A binder at this site had to fit a surface made largely of loops, where prolines and greasy side chains lay among polar groups and exposed backbone. It needed to cover the nonpolar patches without leaving the polar ones short of partners. The target was a Mif2/CENP-C cupin domain-containing protein from Trichonephila, possibly a single domain of it, and the binder was a helical minibinder of 84 residues. All structures and effects on binding described here were predicted by a model, and none was measured at the bench.

Target sequence: MGIEKGTEEDNFGIRQILKKRKAREIKSLKKNPAKAVKKTSILDTETGGTVHVLVHRPFESLEWTVPPTEVKDSPSYHVAKSFTSESMSFGFLDIFPFSSKETQIFPNKNLHFVLIKGHLEVTIQHAKFTFKVGDSWIVPMGVPYSIKNCTRAKALVSFSTFKE

Starting binder: SDEELARARRLADRFASYMNGDVRDVFSRPGTSPEDKRDAASRLFALFAEARDAARRAGDKRIIDSAMDSLDSIMKEHPALEYI

Predicted starting complex, target first:
Amino acid sequence: MGIEKGTEEDNFGIRQILKKRKAREIKSLKKNPAKAVKKTSILDTETGGTVHVLVHRPFESLEWTVPPTEVKDSPSYHVAKSFTSESMSFGFLDIFPFSSKETQIFPNKNLHFVLIKGHLEVTIQHAKFTFKVGDSWIVPMGVPYSIKNCTRAKALVSFSTFKE
Amino acid sequence: SDEELARARRLADRFASYMNGDVRDVFSRPGTSPEDKRDAASRLFALFAEARDAARRAGDKRIIDSAMDSLDSIMKEHPALEYI
């Protein structure tokens, strides 16, 4: 199985900007600059060949985005996905001070969260919880939930979504 | 019961009608506000949950499976619906 090279699209340096400015409006400029992420050589035990796959992502390489359902100028939170596939995703939420991720139903996947920094109030259907660093929670598929940061400090949450 | 099945069908039809109308409209039109996108997605998912719950009470798994397939399809068509 071949591994697509992603370093050119993800690798963004000043000299590259200067050289490519004439060539085109550039995909790397549409993405926020991010630290280059290296693939790892892994032996494919079924074929005996070597594949180069992404198995790690440094936190500083994350690309933070405003979800399309948030106001660009004053979002309540940012999202950064670290790994994704058809059936699952992993990443982080930055939830801004005095801000909320409003009630959402995630209808086709379960969610798991871990609070990394800050304090959060989480409502899962009709149950309300106050969480501290290290706490985790799940939201079963189809269950409404919301996340509220009632503090002056930004909160950081790890998330994963999965089917089954 | 026949009453429960009829309710499940009505809710599934409401879900499908909203999906095929307002949701596609909101997510296909350029310049739609983030608030409008969030409202449409929230209503779509609430209608889905209502139909699913009614179908469970009626014991009709086919309605659930059909609604899930439709949801998967529109989320592939408009990935912004699957926001985190």

The first mutant carried I84->P at the binder's C-terminus. The isoleucine had packed against target V79, F106 and F159, with a backbone hydrogen bond to Y77. This mutant came out behind the starting design in the prediction and could not be placed confidently on the target. Proline lacks a backbone NH and restricts the chain, which may have disturbed the tail in this setting.

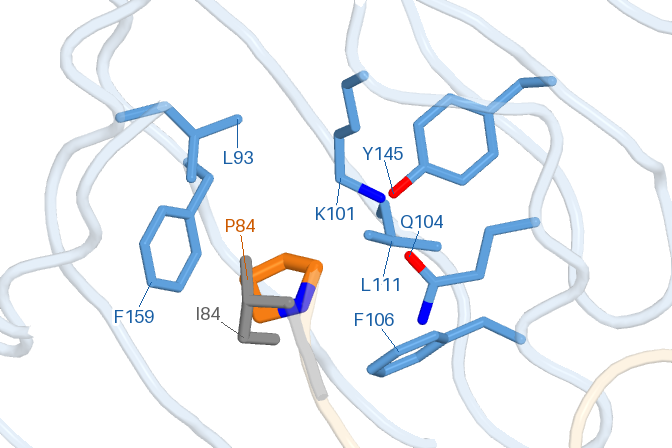
I84->P near target F106, L111 and F159, with the old side chain in gray, the new one in orange and target residues in blue. In every panel, a dashed line is a polar contact in that particular model; the description keeps to bonds found in a majority of the models.

In the binder's second helix, S42->N replaced a serine that only grazed target T103. The prediction put this mutant far ahead, and it became the current lead. N42 hydrogen-bonded to the backbone of target T103 and I105, so the longer amide probably reached groups that serine could not. Elsewhere, binder L71 picked up target N108, while binder I84 lost target V79.

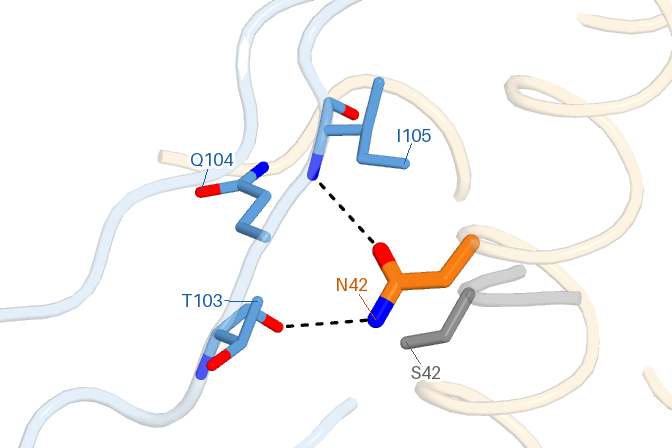
S42->N beside target T103, Q104 and I105.

Y83->V altered a tail residue that lay against target P68, T69 and Q104 and made a backbone hydrogen bond to Q104. It came out behind the current lead in the prediction. Valine still touched P68 and Q104 but lost T69 and the hydrogen bond, suggesting that it was too short to stand in for the ring.

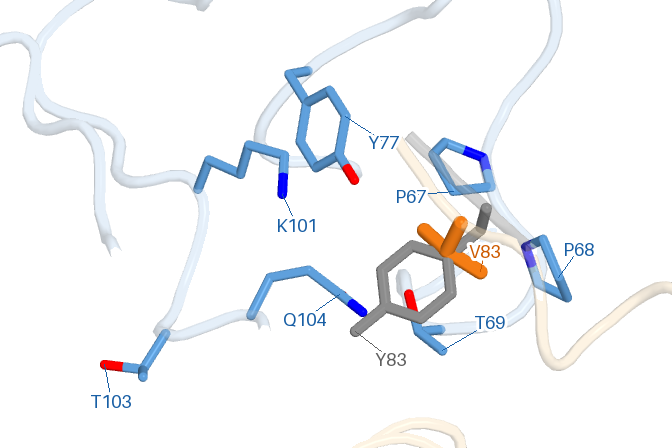
Y83->V among target P68, T69 and Q104.

The next mutant combined P34->A and A41->K in the second helix with I84->P. Binder P34 had rested on target T69, E70 and V71, A41 had no steady contact, and I84 touched target F106 and F159 while its backbone bonded to Y77. Together they came out ahead in the prediction, and all three were carried forward.

The binder shifted on the target. A34 kept T69 and V71, K41 merely brushed T69, E70 and Q104, and P84 settled against L111 and F159 with a backbone hydrogen bond to K101. Binder K37 gained target P68 and T69, and M68 gained N108, but N42 lost its bonds to the target backbone. The new placement may explain why the proline was now tolerated, although no single substitution could be credited.

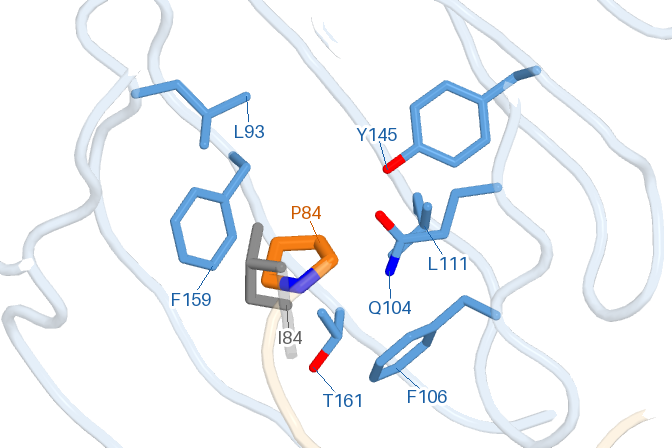
I84->P with target F106, L111, Y145 and F159.

Y83->V was then tested in the shifted pose, where the tyrosine covered target T65, P67, P68, V79 and K81 and bonded through its backbone to Q104. This time the mutant fell far behind in the prediction. Valine retained the hydrogen bond but packed only on P67 and V79, so the cost probably lay in the surface left uncovered.

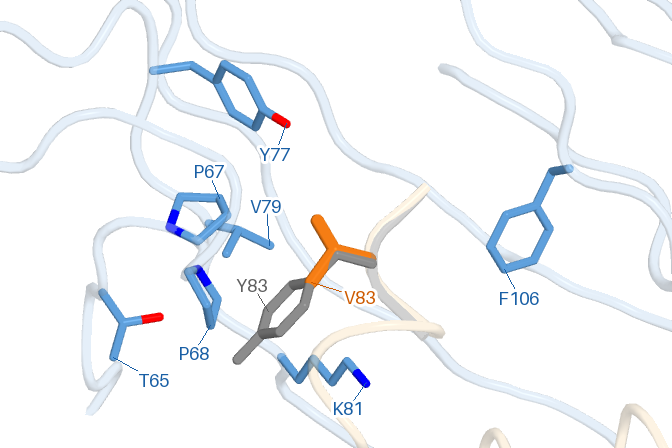
Y83->V facing target T65, P67, P68, V79 and K81.

On the binder's third helix, M68->L exchanged a methionine that packed against target N108. The predicted result was far behind the current lead. Leucine hardly reached N108. Although similarly greasy, it is shorter and branched, and it perhaps could not follow methionine's path to the loop.

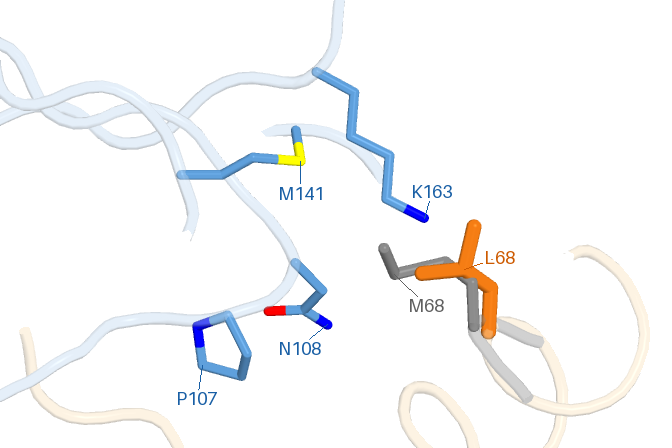
M68->L next to target P107 and N108.

R38->H, F48->I and L71->N were made together. Binder R38 had packed on target T69 and hydrogen-bonded to its backbone, F48 lay on P107, and L71 touched P107 and N108. In the prediction the trio came out far behind, with no trustworthy placement. Shortening the arginine and thinning the nonpolar cover over P107 were both plausible causes, but they could not be separated.

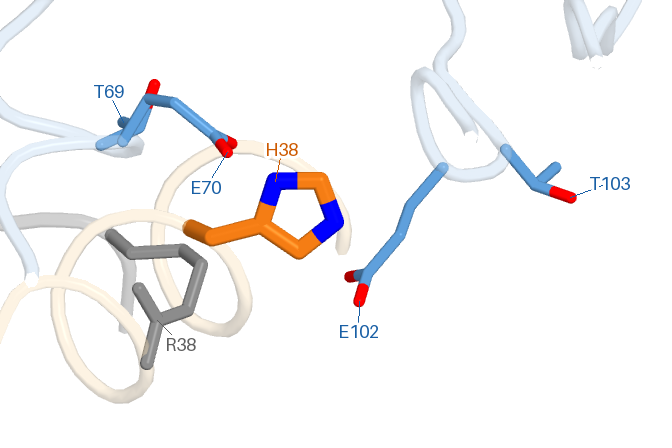
R38->H near target T69, E70, E102 and T103.

Y83->N put a small polar group in place of the ring spanning target T65, P67, P68, V79 and K81. It landed far behind the current lead in the prediction. Only the backbone bond to Q104 survived at this position, and the neighboring binder P84 lost target L111. As with valine, the missing broad surface was the likely reason.

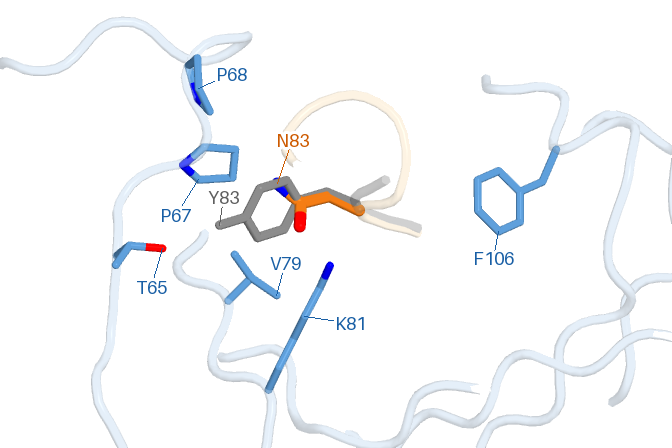
Y83->N with target T65, P67, P68, V79 and K81.

Another mutant brought together D13->G, A49->I and E82->N. Neither D13, in the first helix, nor A49, in the second, had a steady target contact, whereas E82 in the tail formed a salt bridge with target K109 and a backbone hydrogen bond to K81. The combination came out ahead in the prediction and became the current lead.

G13 stayed out of contact, I49 reached target G142, and N82 kept the bond to K81 without the salt bridge. Binder M75 gained target P107, while binder K37 lost P68 and Y83 lost its bond to Q104. The added nonpolar packing may have helped, but none of the three substitutions was tested alone.

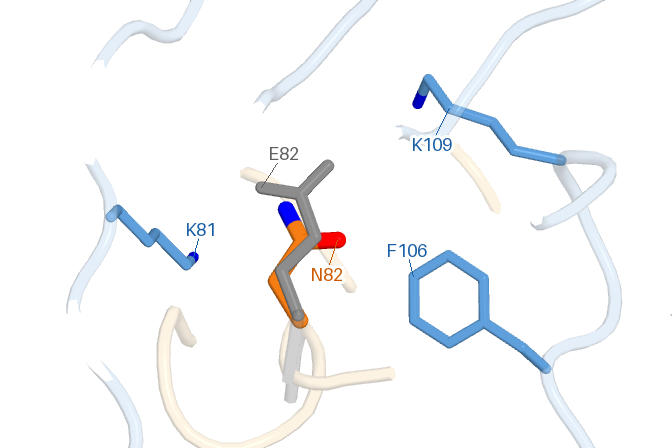
E82->N beside target K81, F106 and K109.

On this background, Y83->V again removed the ring from target T65, P67, P68, V79 and K81. The prediction placed it far behind. Valine held on to V79 alone, and binder M75 slipped off target P107, further supporting the need for a large side chain at 83.

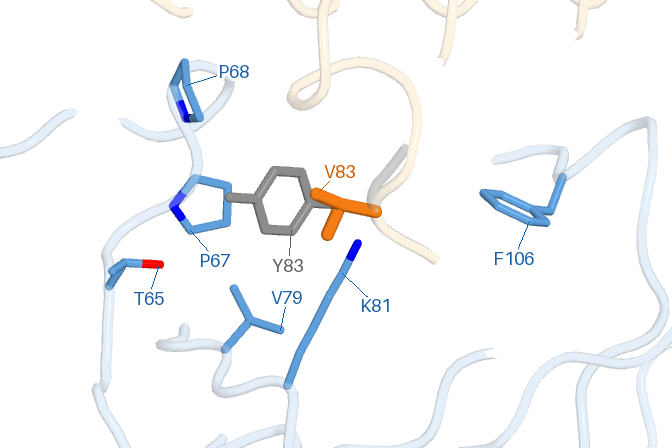
Y83->V opposite target P67, P68, V79 and K81.

T32->S, M68->L and M75->Q formed the next set. Binder T32 sat in a loop with no steady contact, M68 touched target N108, and M75 lay across F106, P107 and N108. The set came out behind the current lead in the prediction. S32 remained uninvolved, L68 did pack on N108 here, and Q75 traded methionine's packing for a hydrogen bond to N108. Binder I49 moved from target G142 to P107, and Y83 regained its bond to Q104. The polar gains may not have repaid the lost packing at 75, though the leucine could also have contributed.

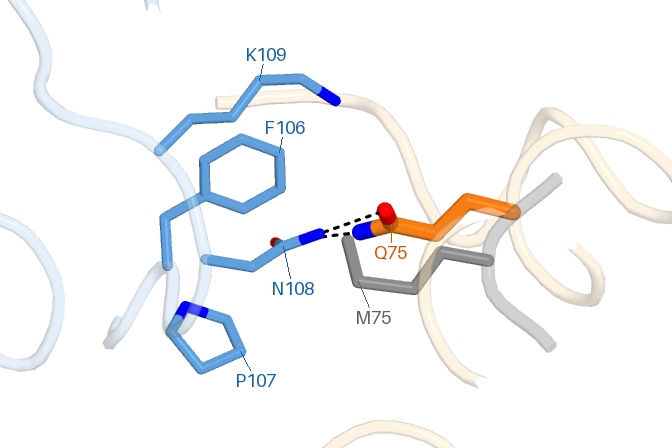
M75->Q against target F106, P107 and N108.

M68->L was next made alone on the current lead, where methionine still rested on target N108. It too trailed in the prediction. Leucine again made only glancing contact, consistent with methionine fitting better, and the deficit of the preceding set therefore could not be pinned on Q75.

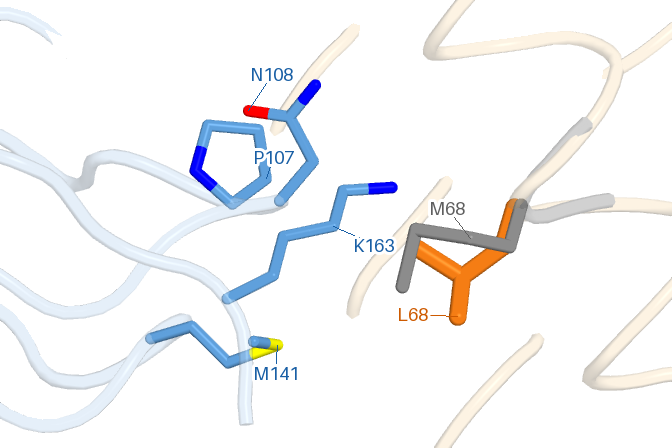
M68->L with target N108, M141 and K163.

R38->D, Y83->N and P84->R changed the second helix and the tail at once. Binder R38 had touched target T69 and formed a salt bridge with E70, Y83 covered the patch around P67 and V79, and P84 lay on L111 and F159 with its backbone bonded to K101. This mutant came out far behind in the prediction, and its position on the target was uncertain. Aspartate could have repelled E70 and arginine may have suited the greasy pocket poorly, while Y83->N had already been costly by itself.

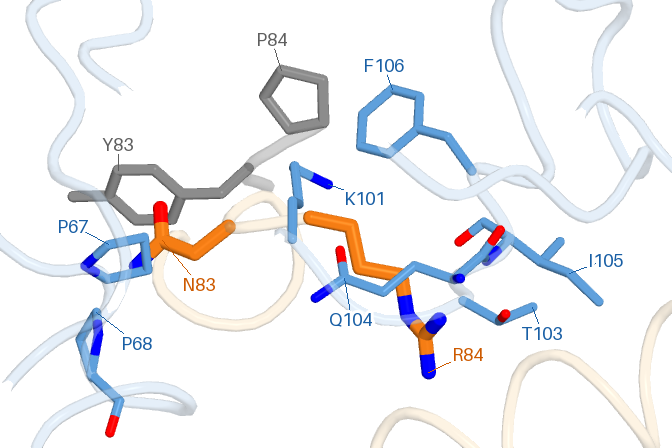
P84->R and Y83->N, laid onto the current lead's pose, near target P67, P68, K101 and F106.

F48->L, I49->A and P84->W replaced binder residues that packed on target P107, on G142, and on L111 and F159, respectively. The prediction left this mutant far behind the current lead. L48 kept P107, A49 lost steady contact, and W84 spread over L93, K101, F106, L111, F113, F159 and T161, with backbone hydrogen bonds to K101 and Y145. However, binder K37 and R38 stopped packing on target T69, and M68 left N108. The indole may have filled its pocket at the expense of the helices' fit, or the smaller residues at 48 and 49 may have been responsible.

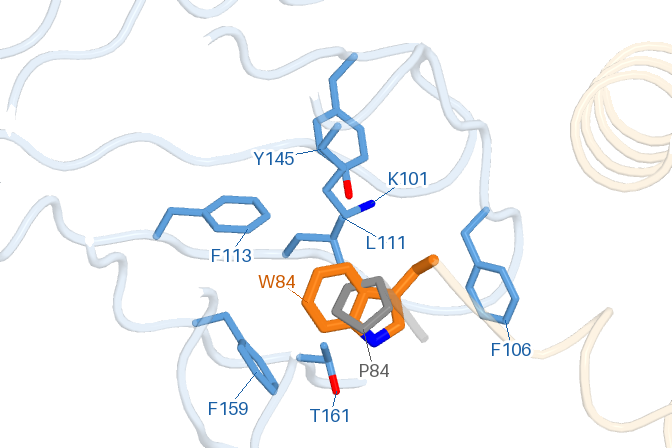
P84->W among target F106, L111, F113, Y145 and F159.

K37->F, A80->G and P84->R were also combined. Binder K37 had leaned on target T69, A80 on P68, and P84 on L111 and F159. They came out far behind in the prediction, without a reliable bound structure to explain why. Glycine might have loosened the tail, and arginine again brought charge to a largely nonpolar pocket, but individual effects remained unknown.

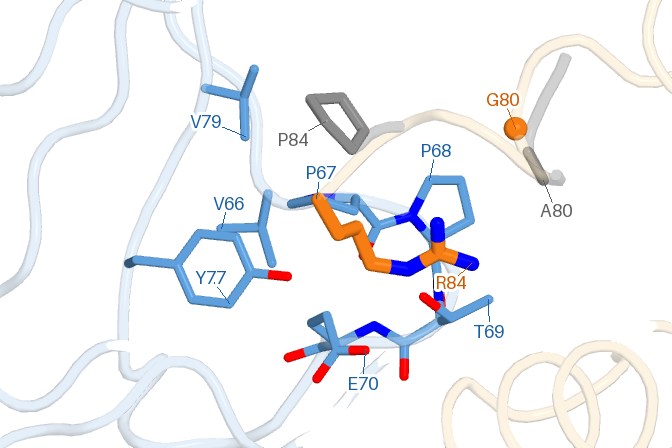
P84->R and A80->G, superposed on the current lead's pose, near target P67, P68, Y77 and V79.

The best design overall carried D13->G, P34->A, A41->K, S42->N, A49->I, E82->N and I84->P. It came out far ahead of the start in the prediction, with a confidently modelled interface.

Final binder: SDEELARARRLAGRFASYMNGDVRDVFSRPGTSAEDKRDAKNRLFALFIEARDAARRAGDKRIIDSAMDSLDSIMKEHPALNYP

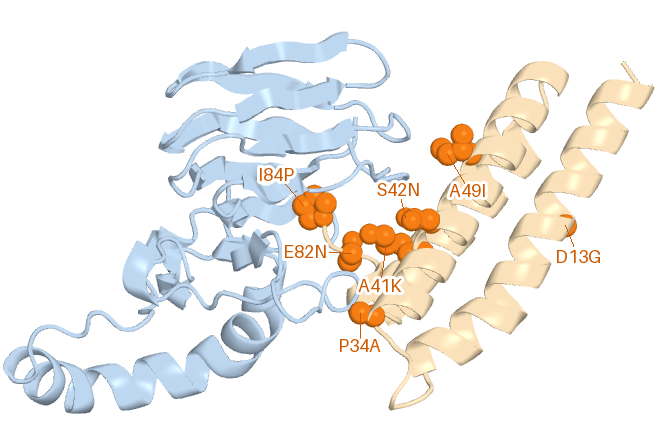
The whole final complex, with the target in pale blue, the binder in pale orange and the side chains that differ from the start as orange spheres.

The predictions favored nonpolar cover on the target's F106 to N108 loop, supplied by binder F45, F48, M68, L71 and M75, with I49 on G142. In the tail they favored a broad ring at 83, as tyrosine provided over target P67, P68 and V79, and a compact nonpolar residue at 84 against L111 and F159, although proline succeeded only alongside other substitutions. Binder A34, K37 and R38 held the target's T69 to V71 stretch, and salt bridges joined binder R38, D72 and K76 to target E70, K163 and E86. An amide at 42 gave a large predicted gain, though its hydrogen bonds did not survive the shift in pose.

The clearest things to avoid were small side chains at 83 and leucine at 68. Replacing R38, putting polar residues at 71 or 75, and placing arginine or tryptophan at 84 also accompanied predicted losses, but only in combinations, so those cautions were less certain.